User: The target is a bacterial DUF3168 domain-containing protein: MATRQQIRASIRTLIAGFFTSAFDYRPGQLFDDELPCASTYFESGESQRDFDDDAETTAQLAIEILARTSGTPDTELDALARQVEQAIRADNTLGGLVDQVVRTGFQYDRDPESLDASLTLYFKVQYTDED

The starting binder is a nanobody: QVQLVETGGGLVQAGGSLRLSCAASGNISNLLVMGWYRQAPGKQRELVAAILSNGHKNYADSVQGRFTISRDNAKNAVYLQMNSLTPEDTAVYFCNAIVDSPSRPGSLDHYWGQGTQVTVSS

In silico complex, binder last:
């Protein structure tokens, strides 16, 4: 059984070694010396309760990677994303906290007026919900 | 303000074993990850093993089944038991620690030891 907070914290700890900063929320302000960073947050979820009052939840979780790039933003972002994906694949139950974590999609975002670029990885998380 | 001290490196014959130790001291209340990286001459530093605060362990493919990482939470120490060593394991081994920054939730502080040489002769 898991809470959304426990899942975010577990993923943050799992990926922390690949980034200068790793958040389990989306910070409103980022500083240059915090990049590259990752932010882990839920987008949405759907729950189905059974007769035992337990909720089975399928949720969409995002890991947003943000980096200051120097001319090859996709390559630089892809290198960080590969490390995140490999770590989750190696521990896709988060030590038994959830039933599974599976990558479902990705989205690049490049601001032409900034050297900052992002790549968001999307995951489906299935778990028995304590929230 | 975290200090890491590695011990246990040295010279060993192929097929032999070594145990590396790393003790963390200083402001360590928010320790999230400890681990070992290595760097051979002319190569980039690479992850060898890490242990997360929840007890999960990650290993590089090249050491899986031969190396074991462990942690003593009371001493804030991490150990790397290295068995069945080959000359390809020769490198400087670095202890690494990652802590939550006390000044900003979610920010991380990364610390490195000075490294300890491991040499495996054939």
């Amino acid at each position: 059984m898991a809470t959304r907070q426990q899942i975010r914290a577990s993923i943050r700890t799992l990926i922390a070694g690949f980034f200068t900063s790793a958040f389990d929320y989306r910070p409103g302000q980022l500083f240059d010396d915090e990049l590259p960073c990752a932010s882990t947050y839920f987008e949405s979820g759907e729950s189905q309760r059974d007769f035992d009052d337990d909720a089975e939840t399928t949720a969409q979780l995002a890991i947003e990677i943000l980096a200051r790039t120097s001319g090859t933003p996709d390559t630089e972002l892809d290198a960080l994303a590969r490390q995140v994906e490999q770590a989750i694949r190696a521990d896709n139950t988060l030590g038994g906290l959830v039933d599974q974590v599976v990558r479902t999609g990705f989205q690049y975002d490049r601001d032409p007026e900034s050297l900052d670029a992002s790549l968001t990885l999307y995951f489906k998380v299935q778990y028995t919900d304590e929230d | 303000q975290v200090q890491l001290v590695e011990t246990g490196g040295g010279l060993v014959q192929a097929g032999g074993s070594l145990r590396l130790s790393c003790a963390a001291s200083g402001n360590i209340s928010n320790l999230l990850v400890m681990g070992w990286y290595r760097q051979a001459p002319g190569k980039q530093r690479e992850l060898v093993a890490a242990i997360l605060s929840n007890g999960h362990k990650n290993y590089a493919d090249s050491v899986q089944g031969r190396f074991t990482i462990s942690r003593d939470n009371a001493k804030n120490a991490v150990y790397l038991q290295m068995n069945s060593l080959t000359p390809e394991d020769t490198a400087v081994y670095f202890c690494n620690a990652i802590v939550d920054s006390p000044s900003r939730p979610g920010s991380l502080d990364h610390y490195w030891g000075q490294g300890t040489q491991v040499t495996v002769s054939s």

Where do they meet?

Advisor: The site includes the target's helical stretch from Arg12 to Phe18, the loop and strand residues from Phe19 to Tyr25, Glu34, and a patch between Gln86 and Gly95. The nanobody starts out binding through CDR2 and, above all, CDR3, where its Asp100 and Arg104 form salt bridges with target Arg12 and Glu34. Numbering runs sequentially along each chain, not by an antibody scheme. All structures and binding changes here are computed predictions, not measurements.

User: What does G106D do in CDR3?

Advisor: It ranks worse, so the parent sequence stays. The binder's Gly106 hydrogen-bonds through its backbone to target Arg12. An aspartate might seem a natural partner for that arginine, but the variant has no reliable pose. The loop may need glycine's small size or backbone freedom.

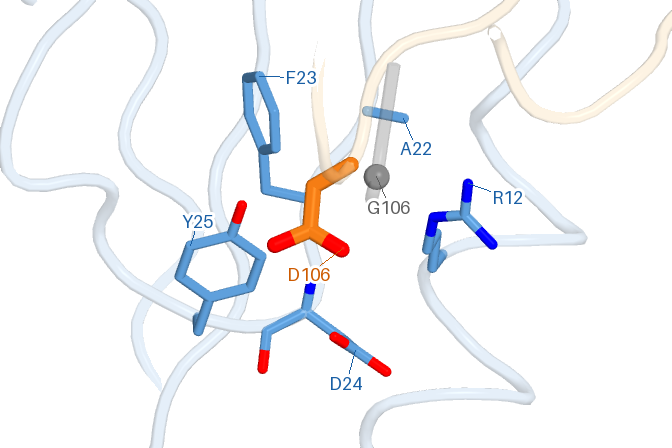
G106D is laid onto the parent's pose, with the old side chain gray, the new one orange, and target residues including Arg12 and Asp24 blue. Only one of the repeated predictions is pictured each time, with dashes for its possible hydrogen bonds; the discussion ignores those that don't recur across predictions.

User: And R104W, in the same loop?

Advisor: This mutation is predicted to be harmful and is dropped. The binder's Arg104 lies against target Phe23, Phe31 and Glu34, hydrogen-bonds to the Gln29 backbone and forms the Glu34 salt bridge. Tryptophan could suit the aromatic neighbours but lacks the charge, which may be why no dependable pose emerges.

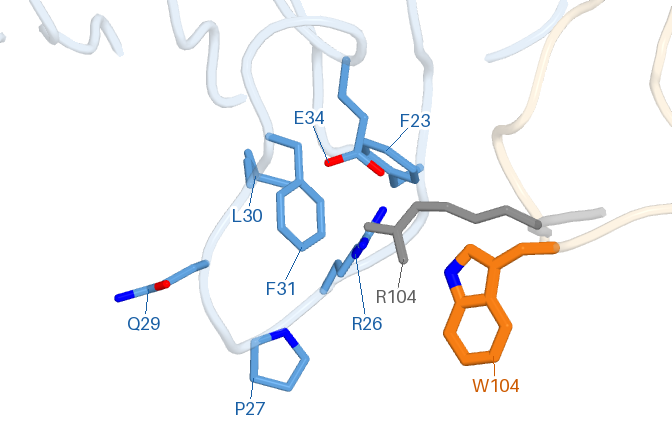
R104W is shown with target Phe23, Gln29, Phe31 and Glu34.

User: How does S107T fare next door?

Advisor: Predicted affinity increases, and the variant becomes the parent sequence. The binder's serine only grazes target Arg12, Ser21 and Phe23, and threonine is similarly light on Thr20, Ser21, Phe23 and Glu34. Binder Leu108 also loses its contact with target Ala22. The contacts offer no clear explanation, though threonine's branching may favor an extended backbone beside the target's strand.

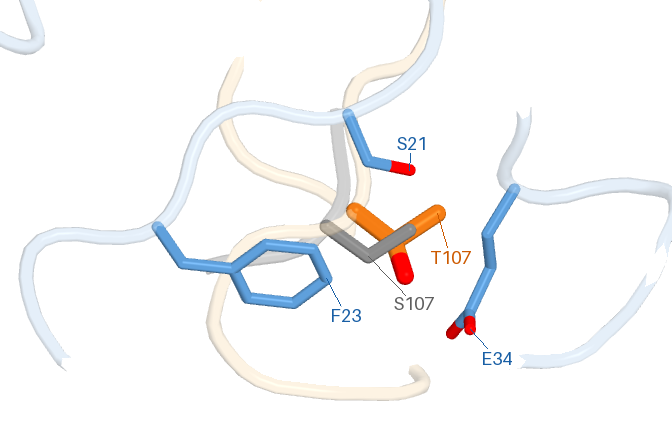
S107T is shown with target Ser21, Phe23 and Glu34.

User: What about L108V?

Advisor: The modelled interface improves greatly, and the mutation is carried forward. The binder's leucine rests on target Ala16 and Ser21 and shares a backbone hydrogen bond with Thr20, whereas valine rests on Arg12. Binder Thr107 gains a hydrogen bond to the target's Ala22 backbone, and framework Tyr37 now meets target Gly17, although binder Pro105 loses its backbone bond to target Tyr25. The shorter side chain plausibly lets CDR3 settle better along the strand.

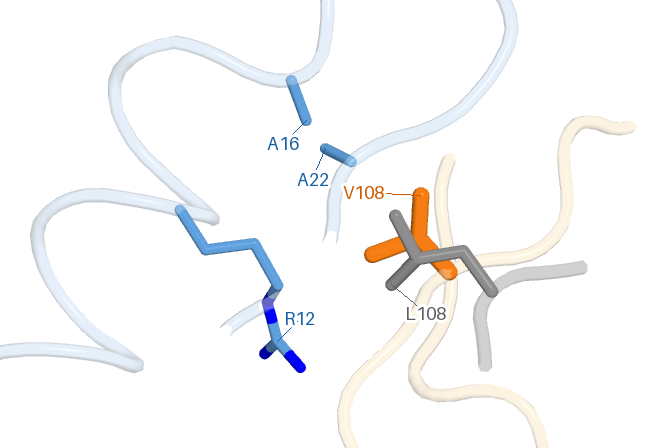
L108V is shown near target Arg12, Ala16 and Ala22, with the old binder laid onto the new pose.

User: What happens with I98L, also in CDR3?

Advisor: It ranks far worse, and isoleucine stays. The binder's Ile98 sits against target Ala16, while leucine touches both Ala16 and Gly17. Some contacts appear elsewhere, but binder Tyr37 loses its packing on target Gly17, and binder His56 leaves target Leu14 and Ala90. The two side chains are the same size, so shape probably matters against this helix.

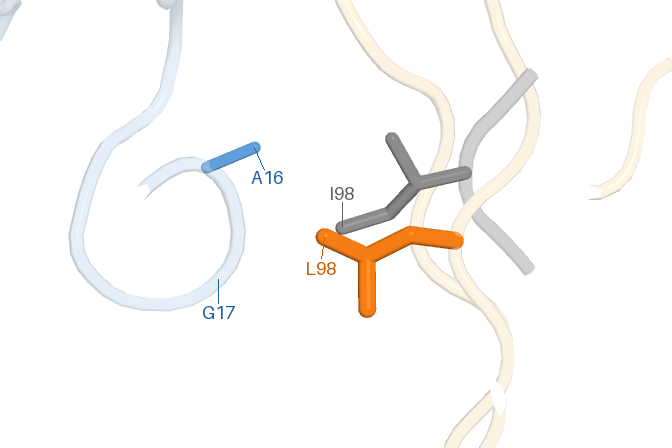
I98L is shown with target Ala16 and Gly17.

User: What does G106L give?

Advisor: Predicted affinity decreases sharply, so it is discarded. In the parent sequence, Gly106 now makes backbone hydrogen bonds with both Arg12 and Asp24 of the target. With leucine, the binder cannot be placed with confidence. A side chain here would likely obstruct that close approach of the backbone.

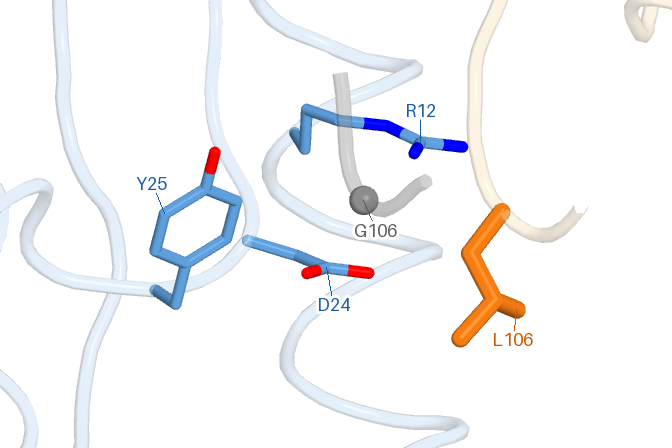
G106L is laid onto the parent's pose beside target Arg12, Asp24 and Tyr25.

User: And R104Y?

Advisor: The modelled interface deteriorates badly, and arginine is retained. The binder's Arg104 now has one steady interaction, its salt bridge with target Glu34. Tyrosine can donate a hydrogen bond but has no positive charge, and like tryptophan it yields no trustworthy pose. Both trials suggest that the charge pairing matters.

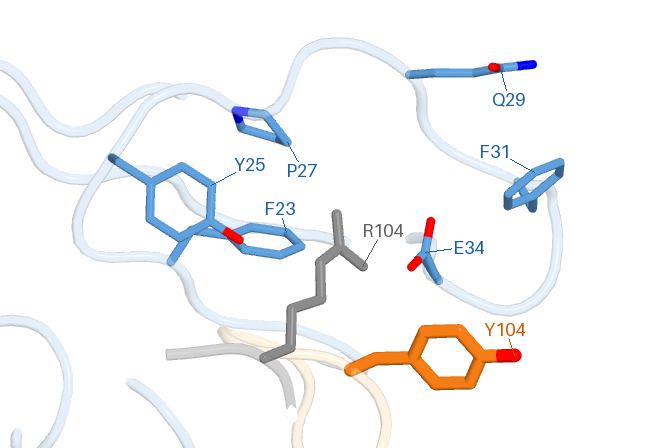
R104Y is shown with target Phe23, Tyr25, Phe31 and Glu34.

User: How does T107W do?

Advisor: It is predicted to be very harmful and is not kept. The binder's Thr107 hydrogen-bonds to the target's Ala22 backbone and leans on Phe23. Tryptophan leaves the pose uncertain, presumably because its large ring cannot fit where the loop runs close to the strand.

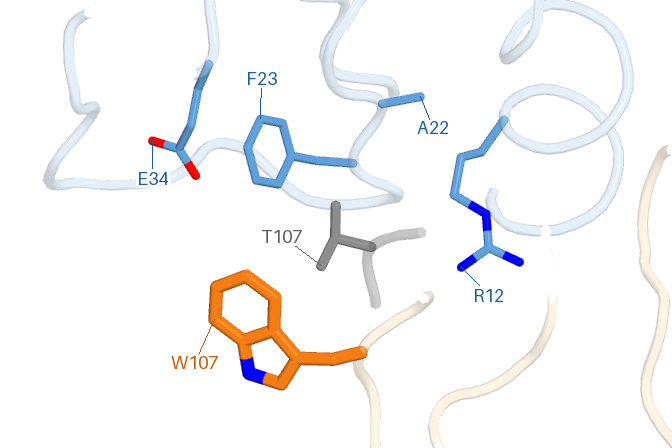
T107W is laid onto the parent's pose beside target Arg12, Ala22, Phe23 and Glu34.

User: What about L52T in CDR2?

Advisor: This ranks much worse, leaving the parent sequence unchanged. The binder's Leu52 covers target Thr13 and Leu14, but threonine reaches only Thr13. Framework Tyr37 and Leu47 also lose their hold on target Gly17 and Phe18. New contacts, including a hydrogen bond from binder His56 to target Asp91, apparently cannot make up for a smaller, more polar side chain on this helix face.

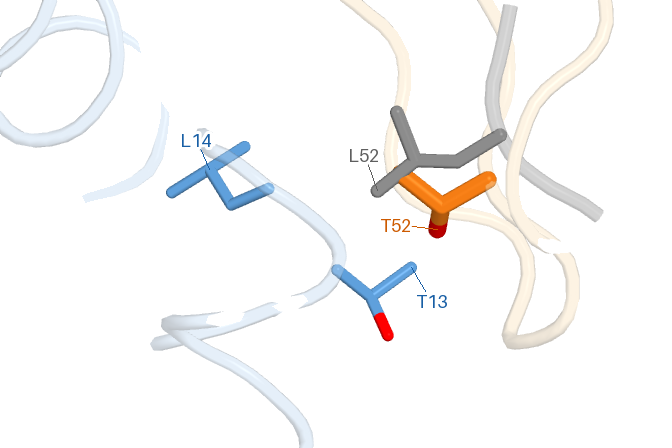
L52T is shown with target Thr13 and Leu14.

User: What does G106R do?

Advisor: Predicted affinity falls steeply, and glycine remains. Arginine might in principle pair with target Asp24, but no credible pose preserves the binder's backbone bonds to that residue and Arg12. Acidic, hydrophobic and basic replacements all rank worse, which points to limited room or backbone geometry more than charge.

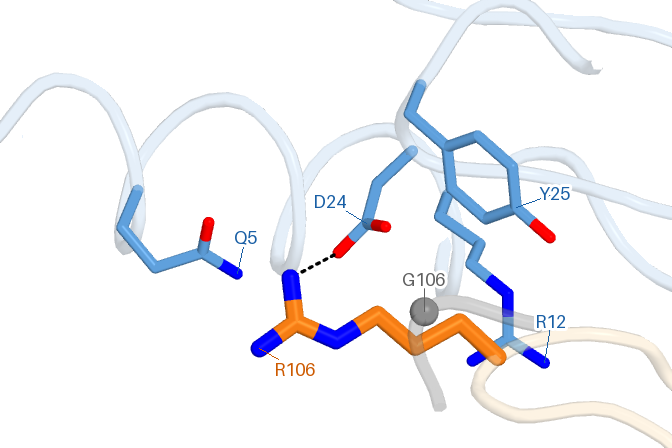
G106R is shown with target Gln5, Arg12, Asp24 and Tyr25.

User: And N58Q in CDR2?

Advisor: It is predicted to be helpful and joins the parent sequence. The binder's asparagine hydrogen-bonds to the backbone of target Leu14 and touches Phe18. Glutamine keeps only the hydrogen bond, while binder Tyr37 and His56 lose their packing on target Gly17 and Leu14. These losses do not explain the gain, though the longer amide may reach the backbone more comfortably.

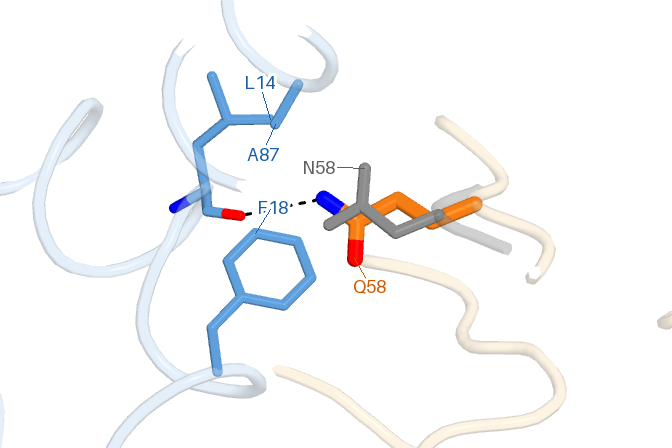
N58Q is shown with target Leu14, Phe18 and Ala87.

User: What about N30S in CDR1?

Advisor: It ranks far worse and is set aside. Neither asparagine nor serine at this binder position makes a lasting target contact. In CDR3, Arg104 even gains contacts with target Phe23 and Gln29, and Pro105 bonds to target Tyr25. The contacts do not account for the result, and an indirect effect on loop shape is only a guess.

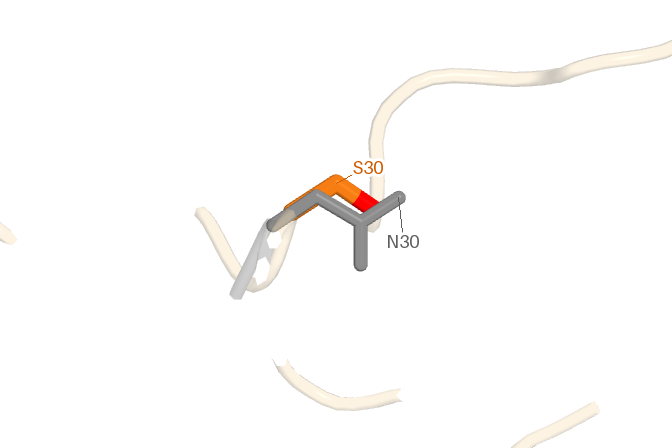
N30S is shown with no target residue close enough to be drawn.

User: How does I98W fare?

Advisor: The modelled interface deteriorates severely, so the mutation is dropped. The binder's isoleucine touches target Ala16, whereas tryptophan spreads over Arg12, Ala16 and Ala22, and the pose shifts. Binder Tyr37 trades its hydrogen bond to the target's Gly17 backbone for one to Thr13, while binder Leu47 and Leu52 come off target Phe18 and Thr13. Together with the leucine trial, this suggests a snug spot that suits isoleucine's shape.

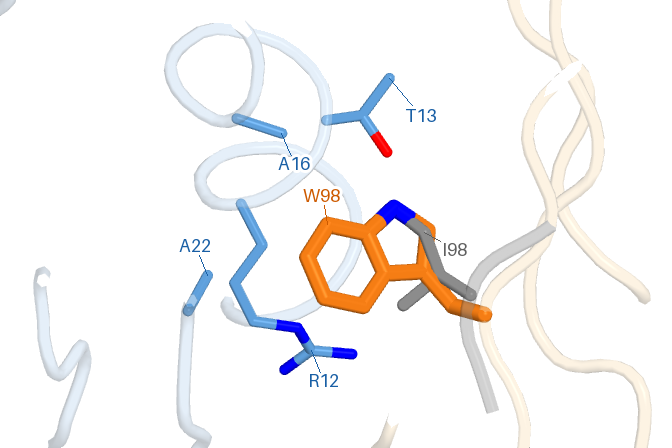
I98W is shown near target Arg12, Thr13, Ala16 and Ala22, with the old binder laid onto the new pose.

User: What does N54S do in CDR2?

Advisor: It is predicted to be harmless but no real improvement, so the parent sequence stands. The binder's Asn54 just brushes target Gly95, and serine has no consistent contact. This position at the rim seems to contribute little.

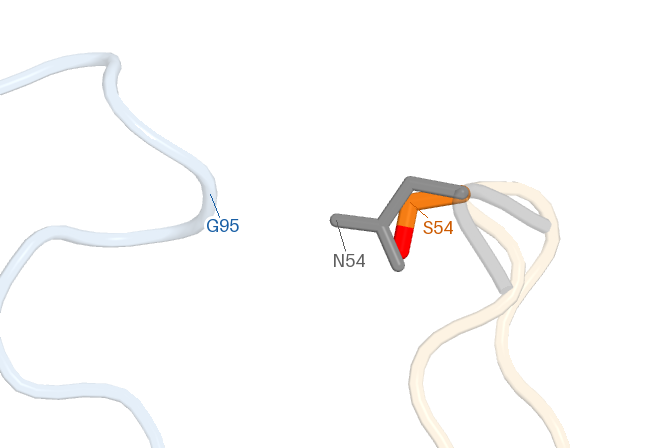
N54S is shown with target Gly95.

User: What happens with V108L?

Advisor: Predicted affinity decreases substantially, and valine stays. The binder's leucine keeps valine's contact with target Arg12 and adds Ala16, but binder Thr107 loses its hydrogen bond to the target's Ala22 backbone. That bond appears when valine comes in and vanishes when it goes, supporting the idea that the smaller residue lets its neighbour reach the strand.

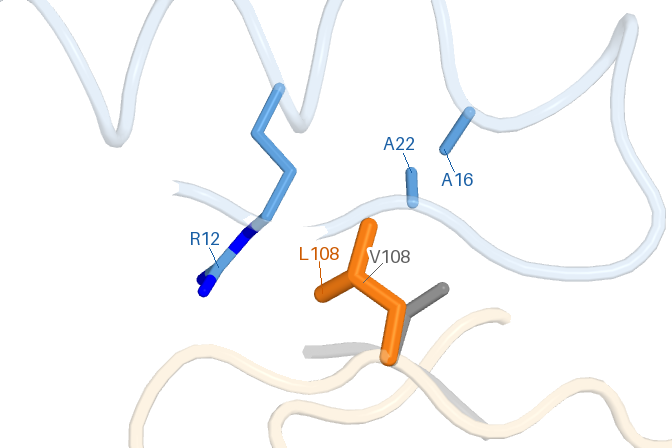
V108L is shown with target Arg12, Ala16 and Ala22.

User: And Q58Y?

Advisor: It ranks far worse and is not adopted. The binder's glutamine hydrogen-bonds to the target's Leu14 backbone, while tyrosine merely skims Phe18 and Gln86. Binder Arg104 gains contacts, but Gly106, Thr107 and Val108 lose theirs with target Asp24, Ala22 and Arg12, respectively. Replacing the amide with a bulky ring seems to unsettle CDR3 too.

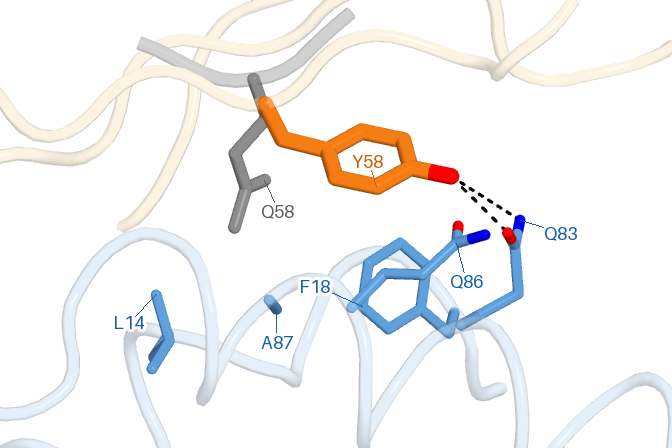
Q58Y is shown with target Leu14, Phe18 and Gln86.

User: Which design is best overall?

Advisor: The one carrying S107T, L108V and N58Q ranks far better than the start and has a confidently predicted interface. Its sequence is: QVQLVETGGGLVQAGGSLRLSCAASGNISNLLVMGWYRQAPGKQRELVAAILSNGHKQYADSVQGRFTISRDNAKNAVYLQMNSLTPEDTAVYFCNAIVDSPSRPGTVDHYWGQGTQVTVSS

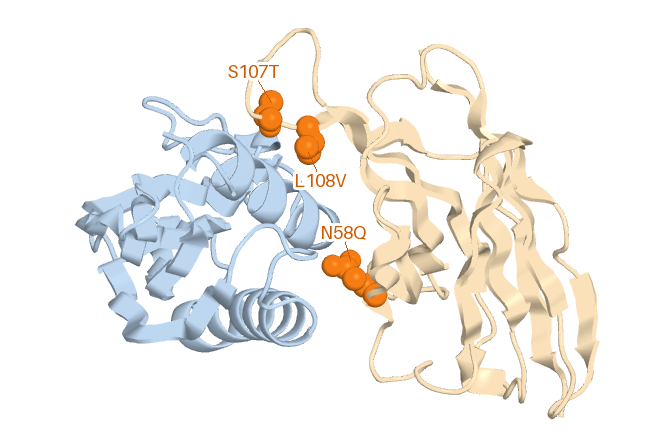
The final complex shows the target in pale blue, the binder in pale orange and the mutated side chains as orange spheres.

User: What does this target want from a binder?

Advisor: The predictions favor a CDR3 that lies close along target Ala22 to Asp24. That means glycine at binder position 106 for backbone bonds, threonine at 107 for Ala22 and Phe23, and a compact valine at 108 against Arg12. They also favor binder Arg104 opposite target Glu34.

Along the target's helix, they favor binder Ile98 on Ala16, a hydrophobic Leu52 over Thr13 and Leu14, and an amide at binder 58, preferably glutamine, for the Leu14 backbone. Binder Asp100, Tyr37, Leu47, His56 and His110 complete the modelled interface, contacting target Arg12, Gly17, Phe18, Ala90 with Asp91, and Phe19, respectively, though no trial varies them.

The predictions argue against a side chain at binder 106, aromatic rings at 58, 98, 104 or 107, leucine at 98 or 108, and threonine at 52. Serine is tolerated at 54 but not at 30, despite that position's distance from the target. Throughout, a close fit and well-placed hydrogen bonds appear to count for more than extra bulk.